Researcher: This site on the phage repressor protein mixes greasy side chains with charged and polar groups. How does a nanobody cover the first kind without burying the second unpaired?

Modeller: That depends on the shape and chemistry of each side chain it offers. All the structures and binding effects here are computed, and none is measured in a laboratory.

Researcher: The target sequence is: MVVNTQKLKGKIVEKNTTQENVAKLCGMDRTTFYRKMKKGGDDFTIGEIHSMVSGIPLTKDEAMEIFF

The starting nanobody is: QVQLQESGGGLVQAGGSLRLSCAASGRTSSIQAVGWFRQAPGKEREFVATILWELGLPYYTDSVKGRFTISRDNAKNTVYLQMNSLKPDDTAVYYCAAKTSKRFRPGVREYYDYWGQGTQVTVSS

Predicted starting complex, target first:
Amino acid sequence: MVVNTQKLKGKIVEKNTTQENVAKLCGMDRTTFYRKMKKGGDDFTIGEIHSMVSGIPLTKDEAMEIFF
Amino acid sequence: QVQLQESGGGLVQAGGSLRLSCAASGRTSSIQAVGWFRQAPGKEREFVATILWELGLPYYTDSVKGRFTISRDNAKNTVYLQMNSLKPDDTAVYYCAAKTSKRFRPGVREYYDYWGQGTQVTVSS
Repeated sequence: MVVNTQKLKGKIVEKNTTQENVAKLCGMDRTTFYRKMKKGGDDFTIGEIHSMVSGIPLTKDEAMEIFF
Repeated sequence: QVQLQESGGGLVQAGGSLRLSCAASGRTSSIQAVGWFRQAPGKEREFVATILWELGLPYYTDSVKGRFTISRDNAKNTVYLQMNSLKPDDTAVYYCAAKTSKRFRPGVREYYDYWGQGTQVTVSS
């Protein structure tokens, strides 16, 4: 299973934020976030997904489309 | 230490419904997700559905999507599996399982650390 990283990137732009800001929400540096995105999102933890959902923010439906 | 107790299994005719419950107790603060697996005679235990504990995001295997609904009662540390439009192929022992691993991937059996004793669901034609 692979996270829909293209849809995640699209939502980041739509919500007027950056991947750098999202990395900070998740408690990681920019390089680590880019690496996890490059690997298709499989390395994100449940806590990191929670931070993205609450902090970007994402609706429940958007989160299901991106992560499930 | 997390303890899980399933209930709600039984015998039902095809097309019928059942609701399974899984009550969690012990160190429930460590739970990341609770899900259901099932095992039919002669088959491997297979993933059915899971719900992320805090976010409430559900995930389903394809064969139950649209028929089964997993949910959590925020107040009771209890997860439910509403099973509608039941088919004979759904006949199995259903096991509740709790994941304390922070790894995200749903449906990975090895990430589930705690298991209930199982409840039998039998769907007759």

Numbering runs sequentially along each chain, not by an antibody scheme. Where do they meet?

Modeller: In the binder's CDR2, L52, L55, L57, P58 and Y59 cover a surface made of target I46, I49, H50, V53, K60, A63, M64 and F68, while the G56 backbone hydrogen-bonds to target K60. In CDR3, K102 makes a backbone-to-backbone hydrogen bond with target I46, F104 lies against target M1, I46, I49, F67 and F68, and P106 meets target M1 and F68.

Researcher: What does P58T do in CDR2?

Modeller: It is predicted to be neutral. Proline rests on target M64, whereas threonine only grazes M64 and F68. Binder L57 picks up contact with M64, which may compensate. The starting design remains the incumbent, the best so far.

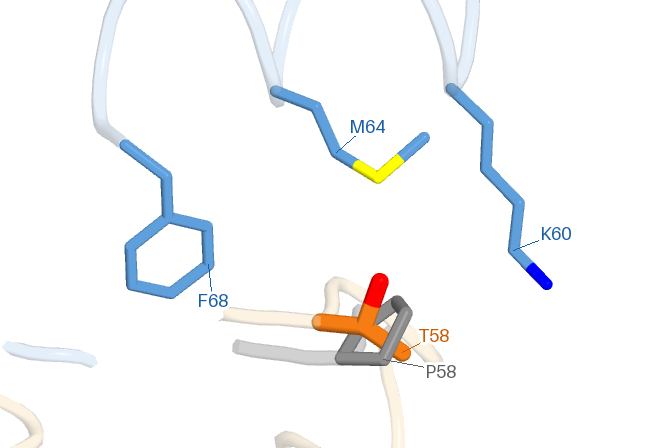
P58T near target K60, M64 and F68, with the old side chain gray, the new one orange and target residues blue. Only one of the repeated predictions is pictured each time, with dashes for its possible hydrogen bonds; only those that persist from model to model count as bonds in the text.

Researcher: And R105Y, in CDR3?

Modeller: Predicted affinity falls. Arginine only brushes target M1 and D42, and the tyrosine mutant cannot be placed with confidence. Losing a positive charge near D42 could matter, but that is a guess. Arginine stays.

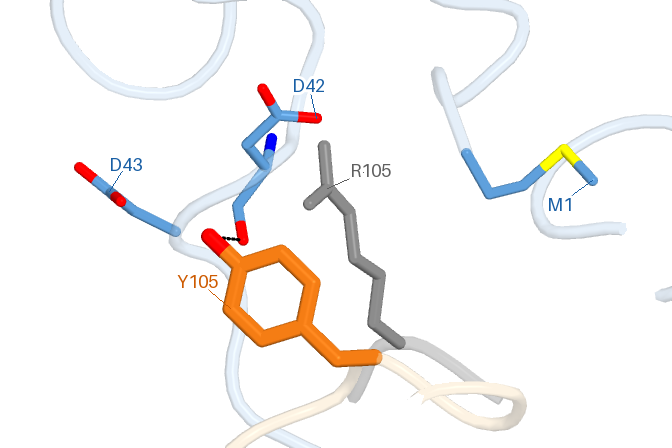
R105Y with target M1, D42 and D43.

Researcher: What about adding a hydroxyl with F104Y?

Modeller: The prediction is neutral. Tyrosine keeps target I49, F67 and F68, gives up M1 and I46, reaches V3 and hydrogen-bonds to the F67 backbone. The gains and losses seem to cancel, so the incumbent keeps phenylalanine.

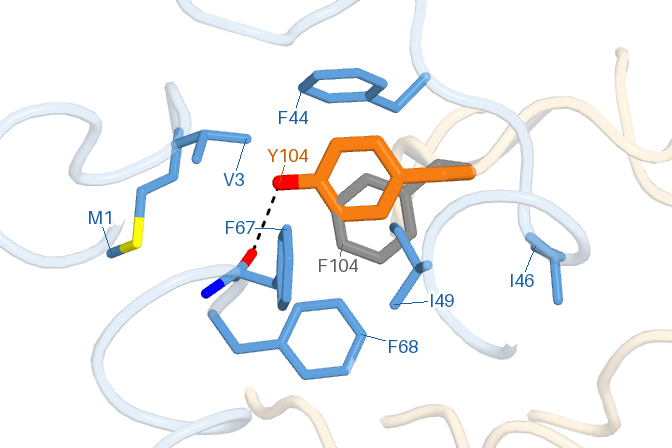
F104Y among target M1, V3, I46, I49, F67 and F68.

Researcher: How does L57W fare?

Modeller: It is predicted to be deleterious. Leucine fits against target K60, A63 and F68, while the tryptophan mutant has no reliable binding geometry. The spot may suit a compact nonpolar group better than a broad, rigid ring. Leucine is retained.

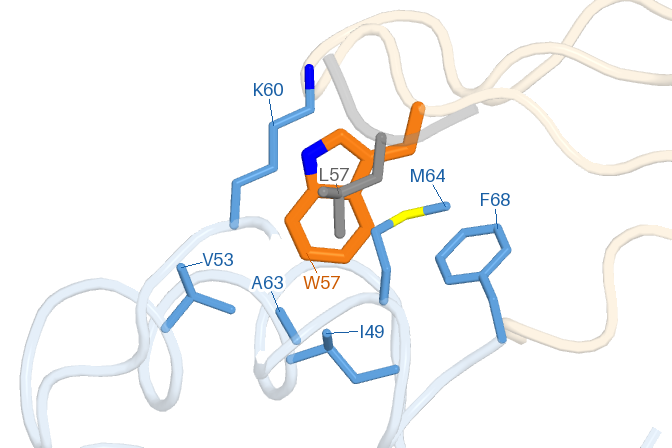
L57W with target K60, A63, M64 and F68.

Researcher: K102D reverses a charge in CDR3. What happens?

Modeller: Predicted affinity rises. Lysine offers only its backbone bond to target I46. Aspartate preserves that, nestles against T45 and I46, and hydrogen-bonds to T45 and the backbone of I46 and G47. Those last residues begin a helix, where exposed amide NH groups and a partial positive charge often welcome a short acidic side chain. That is a plausible reason for the gain, and K102D joins the incumbent.

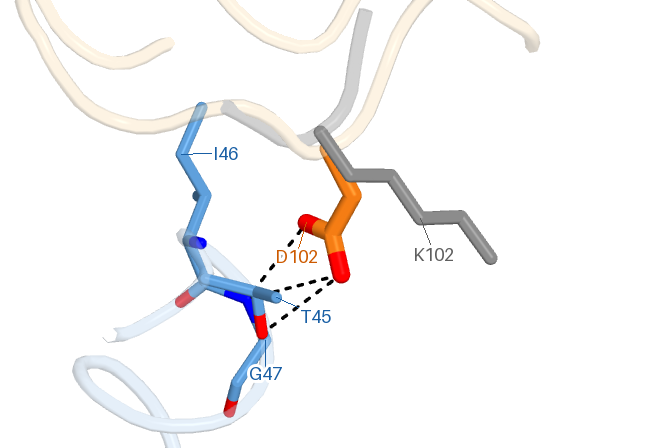
K102D beside target T45, I46 and G47.

Researcher: What does S101Y do next door?

Modeller: This change is predicted to be deleterious. Serine and tyrosine alike only skim target I46, so the ring adds no real packing. Binder F104 also loses a contact it makes with target T45 in the incumbent, perhaps because the loop shifts. Serine stays.

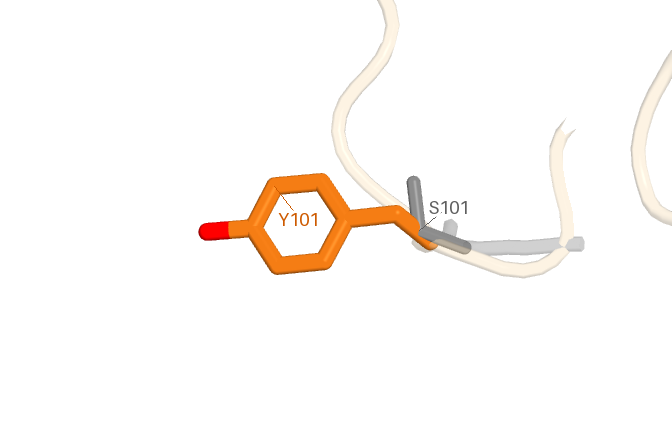
S101Y, with no target residue near enough to be drawn.

Researcher: And W53L, in the binder's CDR2?

Modeller: Predicted affinity falls, so tryptophan is kept. Neither side chain touches the target consistently, and the contacts leave the result unexplained. Tryptophan might support the shape of the loop.

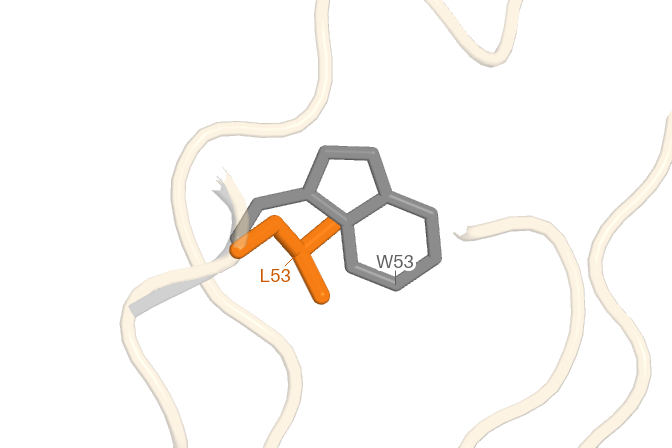
Binder change W53L, with no target residue close enough to show.

Researcher: What comes of D102S?

Modeller: It is predicted to be deleterious. Serine retains the backbone bond to target I46 and still touches T45, but aspartate's other hydrogen bonds to T45, I46 and G47 disappear. Binder F104 loses target T45, while binder P106 gains F68. A small uncharged hydroxyl apparently cannot stand in for the carboxylate, so D102 remains.

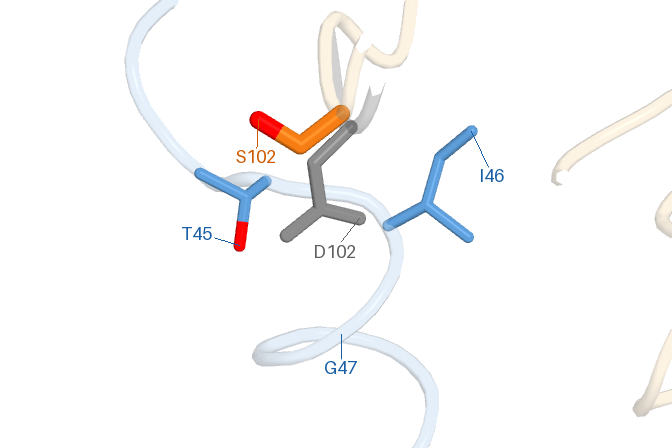
D102S next to target T45, I46 and G47.

Researcher: Suppose the ring at 104 becomes a flexible chain, with F104M?

Modeller: That is predicted to be neutral. Methionine holds on to target M1, I46, I49 and F68 and lets go of T45 and F67. This suggests that the hydrophobic patch does not require an aromatic partner. The incumbent is unchanged.

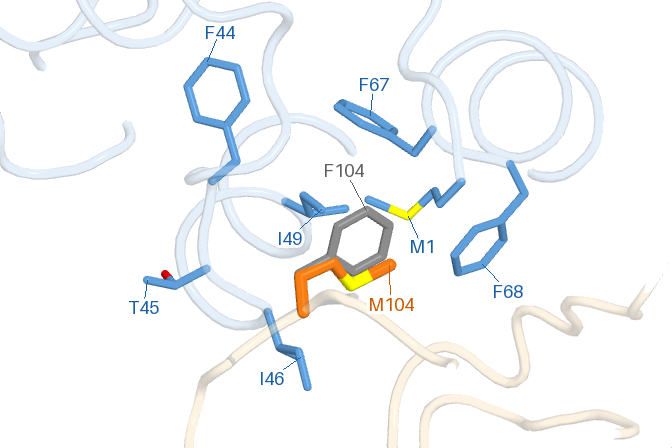
F104M with target M1, T45, I46, I49, F67 and F68.

Researcher: What about L57K?

Modeller: Predicted affinity falls steeply. In the incumbent, leucine lies against target K60 and F68, but the mutant's placement is uncertain, so its contacts cannot be trusted. Lysine would presumably bring a positive charge close to K60 and into nonpolar surroundings. Together with the tryptophan result, this argues for modest size and no charge, and leucine stays.

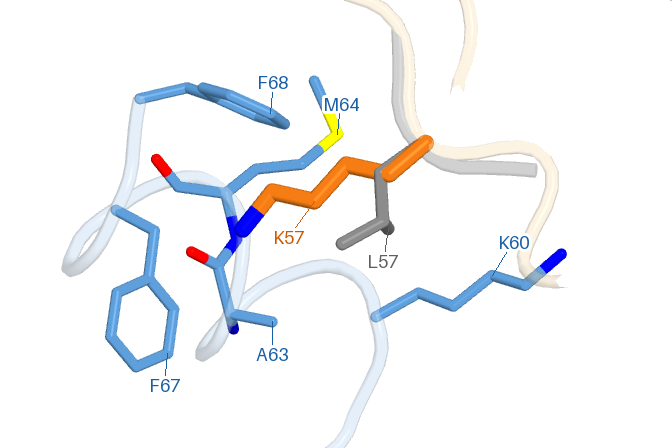
L57K laid onto the earlier design's pose, near target K60, A63, M64 and F68.

Researcher: How does L55S do, also in CDR2?

Modeller: It is predicted to be deleterious and is dropped. Leucine spans target H50 and V53. Serine touches and hydrogen-bonds to H50 but no longer reaches V53, and binder F104 loses target T45. The new bond seems a poor exchange for nonpolar coverage of the helix.

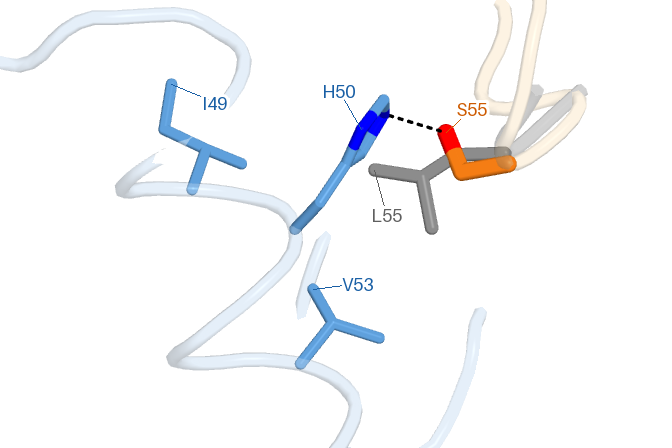
L55S facing target I49, H50 and V53.

Researcher: And L55A, small but nonpolar?

Modeller: Predicted affinity falls here too. Alanine touches target H50 without reaching V53, and binder F104 comes away from target T45 and I46. Since both small residues lose V53, reach is a likelier cause than serine's polarity. The incumbent keeps L55.

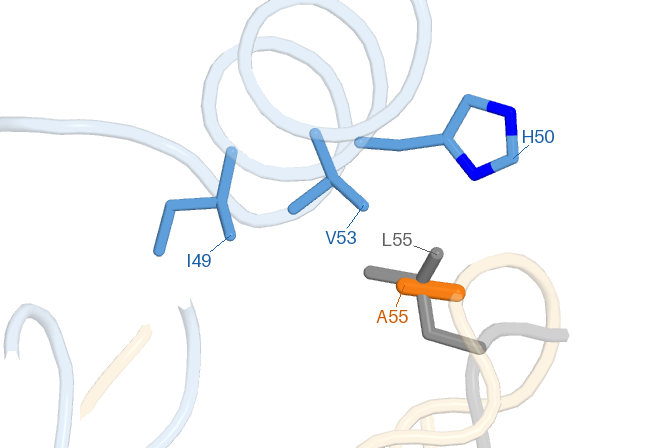
L55A against target I49, H50 and V53.

Researcher: What does F104L give?

Modeller: This change is predicted to be beneficial. Leucine keeps target M1, I49 and F68 while releasing T45, I46 and F67, and binder R105 now forms a salt bridge with target D42. Leucine's shape may let the loop settle so that those charges pair, which would explain a gain despite less packing. The incumbent now carries K102D/F104L.

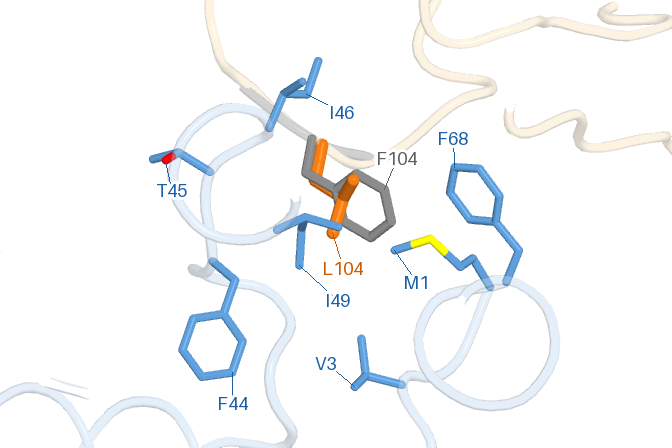
F104L among target M1, T45, I46, I49 and F68.

Researcher: And its isomer, through L104I?

Modeller: Predicted affinity falls. Isoleucine meets the same target residues, M1, I49 and F68, so the contacts offer no explanation. It branches closer to the backbone than leucine does, which might strain the loop or alter the fit. L104 stays.

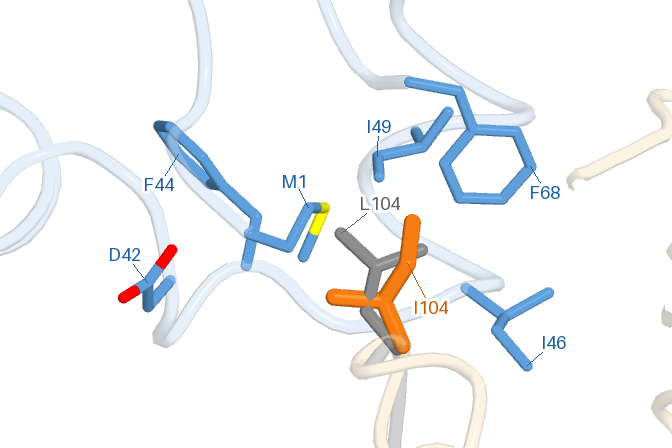
L104I with target M1, I46, I49 and F68.

Researcher: What happens with a larger residue at 55, L55Y?

Modeller: It is predicted to be strongly deleterious. The incumbent's leucine covers target I49, H50 and V53. Tyrosine keeps V53 but leaves I49 and H50, touching target K60 and hydrogen-bonding to the backbone of target L58. Binder E54 comes against target H50 instead. The ring seems too long for leucine's seat, just as serine and alanine seem too short. Leucine is retained.

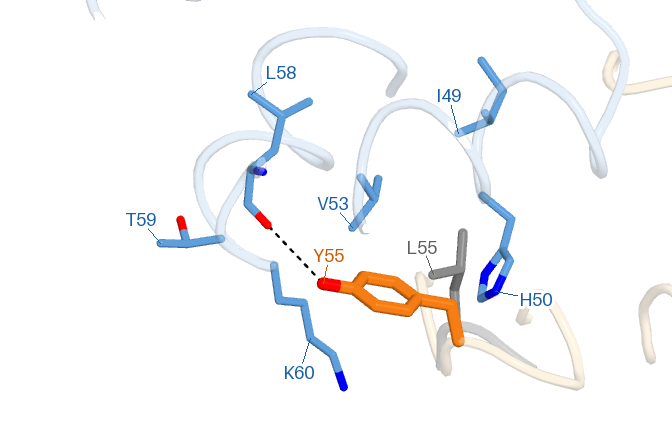
L55Y near target I49, H50, V53, L58 and K60.

Researcher: How about P58Y on the binder?

Modeller: Predicted affinity rises. Proline and tyrosine both rest on target M64, so no new partner accounts for it. Aromatic rings often pair well with methionine, and tyrosine may cover it more fully. Threonine's neutral result, though in an earlier background, hints that removing proline is not enough. The incumbent becomes P58Y/K102D/F104L.

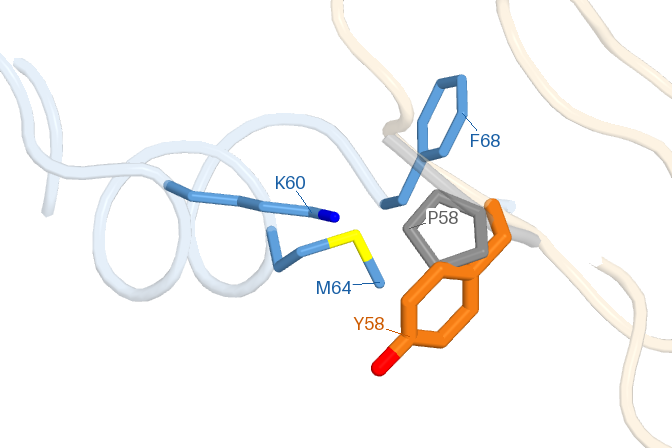
P58Y beside target K60, M64 and F68.

Researcher: What does L52I do in CDR2?

Modeller: Predicted affinity falls sharply. Both isomers touch target I46 and F68, so the contacts do not account for a loss this large. Branching next to the backbone may disturb the packing or the loop's conformation. L52 stays.

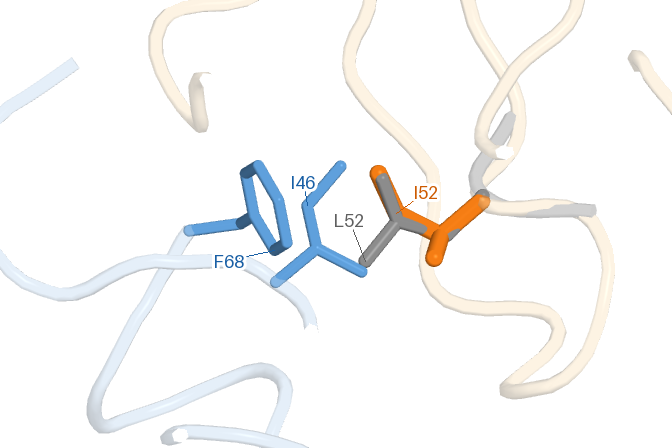
L52I with target I46 and F68.

Researcher: And D102Y?

Modeller: It is predicted to be deleterious. In this incumbent, aspartate lies against target T45 and I46 and keeps the backbone bond to I46, although its additional hydrogen bonds no longer show. Tyrosine preserves the backbone bond and the T45 contact but loses the packing on I46. As with lysine and serine, a short acid seems the better match for the start of this helix, so aspartate is kept.

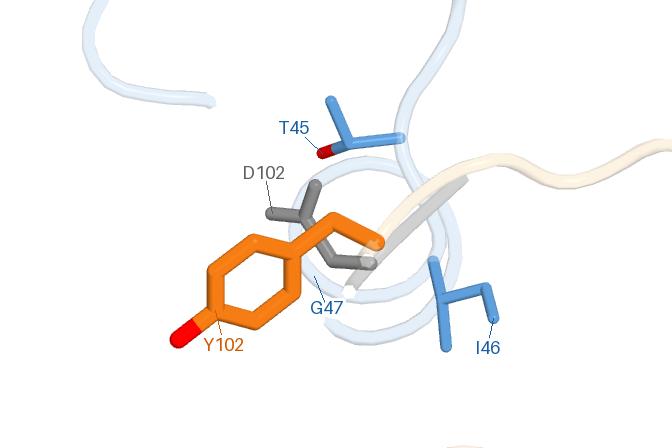
D102Y alongside target T45, I46 and G47.

Researcher: What about L52V?

Modeller: The prediction is strongly deleterious. Valine still touches target F68 but loses leucine's contact with I46. Shortness cannot explain isoleucine's result, however. Both replacements branch at the beta carbon, which suggests that this position needs leucine's particular shape. The incumbent stands.

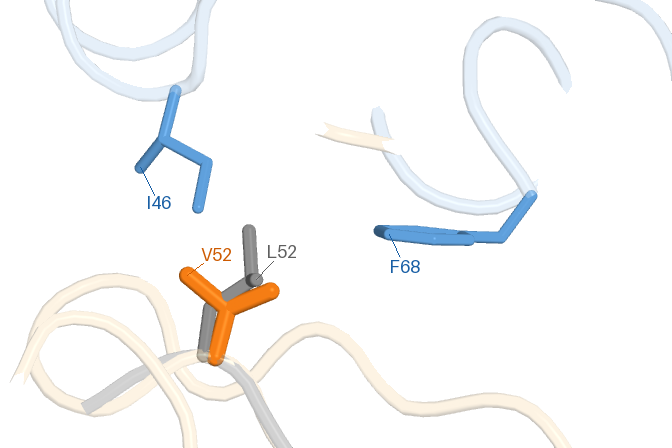
L52V near target I46 and F68.

Researcher: Which design comes out best overall?

Modeller: The one carrying P58Y/K102D/F104L. Its predicted affinity is far above that of the starting nanobody, and its interface is modelled with confidence. Its sequence is: QVQLQESGGGLVQAGGSLRLSCAASGRTSSIQAVGWFRQAPGKEREFVATILWELGLYYYTDSVKGRFTISRDNAKNTVYLQMNSLKPDDTAVYYCAAKTSDRLRPGVREYYDYWGQGTQVTVSS

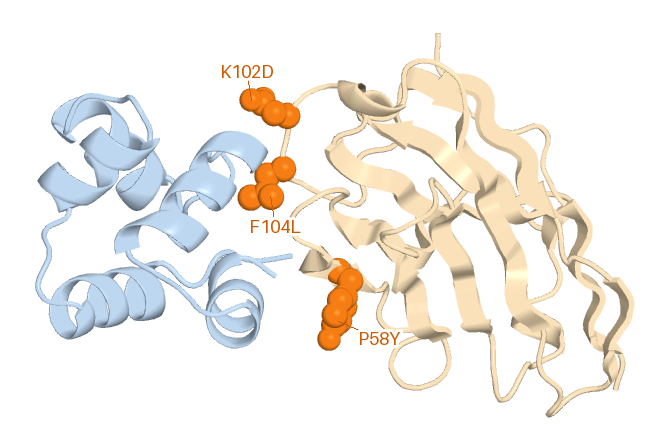
The final complex, with the target pale blue, the binder pale orange and the side chains that differ from the start as orange spheres.

Researcher: So what does this target want from a binder?

Modeller: The predictions favor closely fitted nonpolar side chains, with charges placed beside suitable partners. In CDR2, that means leucine at 52 on target I46 and F68, at 55 on I49, H50 and V53, and at 57 on A63, M64 and F68. Tyrosine is favored at 58, over target M64. The binder's G56 bonds through its backbone to target K60, and its Y59 meets target M1 and F68, though neither has a substitution to show its worth.

In CDR3, they favor aspartate at 102, by target T45 and I46, and leucine at 104, on M1, I49 and F68. Phenylalanine, tyrosine and methionine perform about equally at 104. Binder R105 pairs with target D42, and binder P106 rests on target M1.

They disfavor beta-branched residues at 52, isoleucine in place of leucine at 104, small residues or tyrosine at 55, tryptophan or lysine at 57, and lysine, serine or tyrosine at 102. They also argue against tyrosine at 101 or 105, and for keeping the binder's W53 despite its lack of steady contact. Throughout, they favor shape and fit over extra bulk or an added hydrogen bond alone.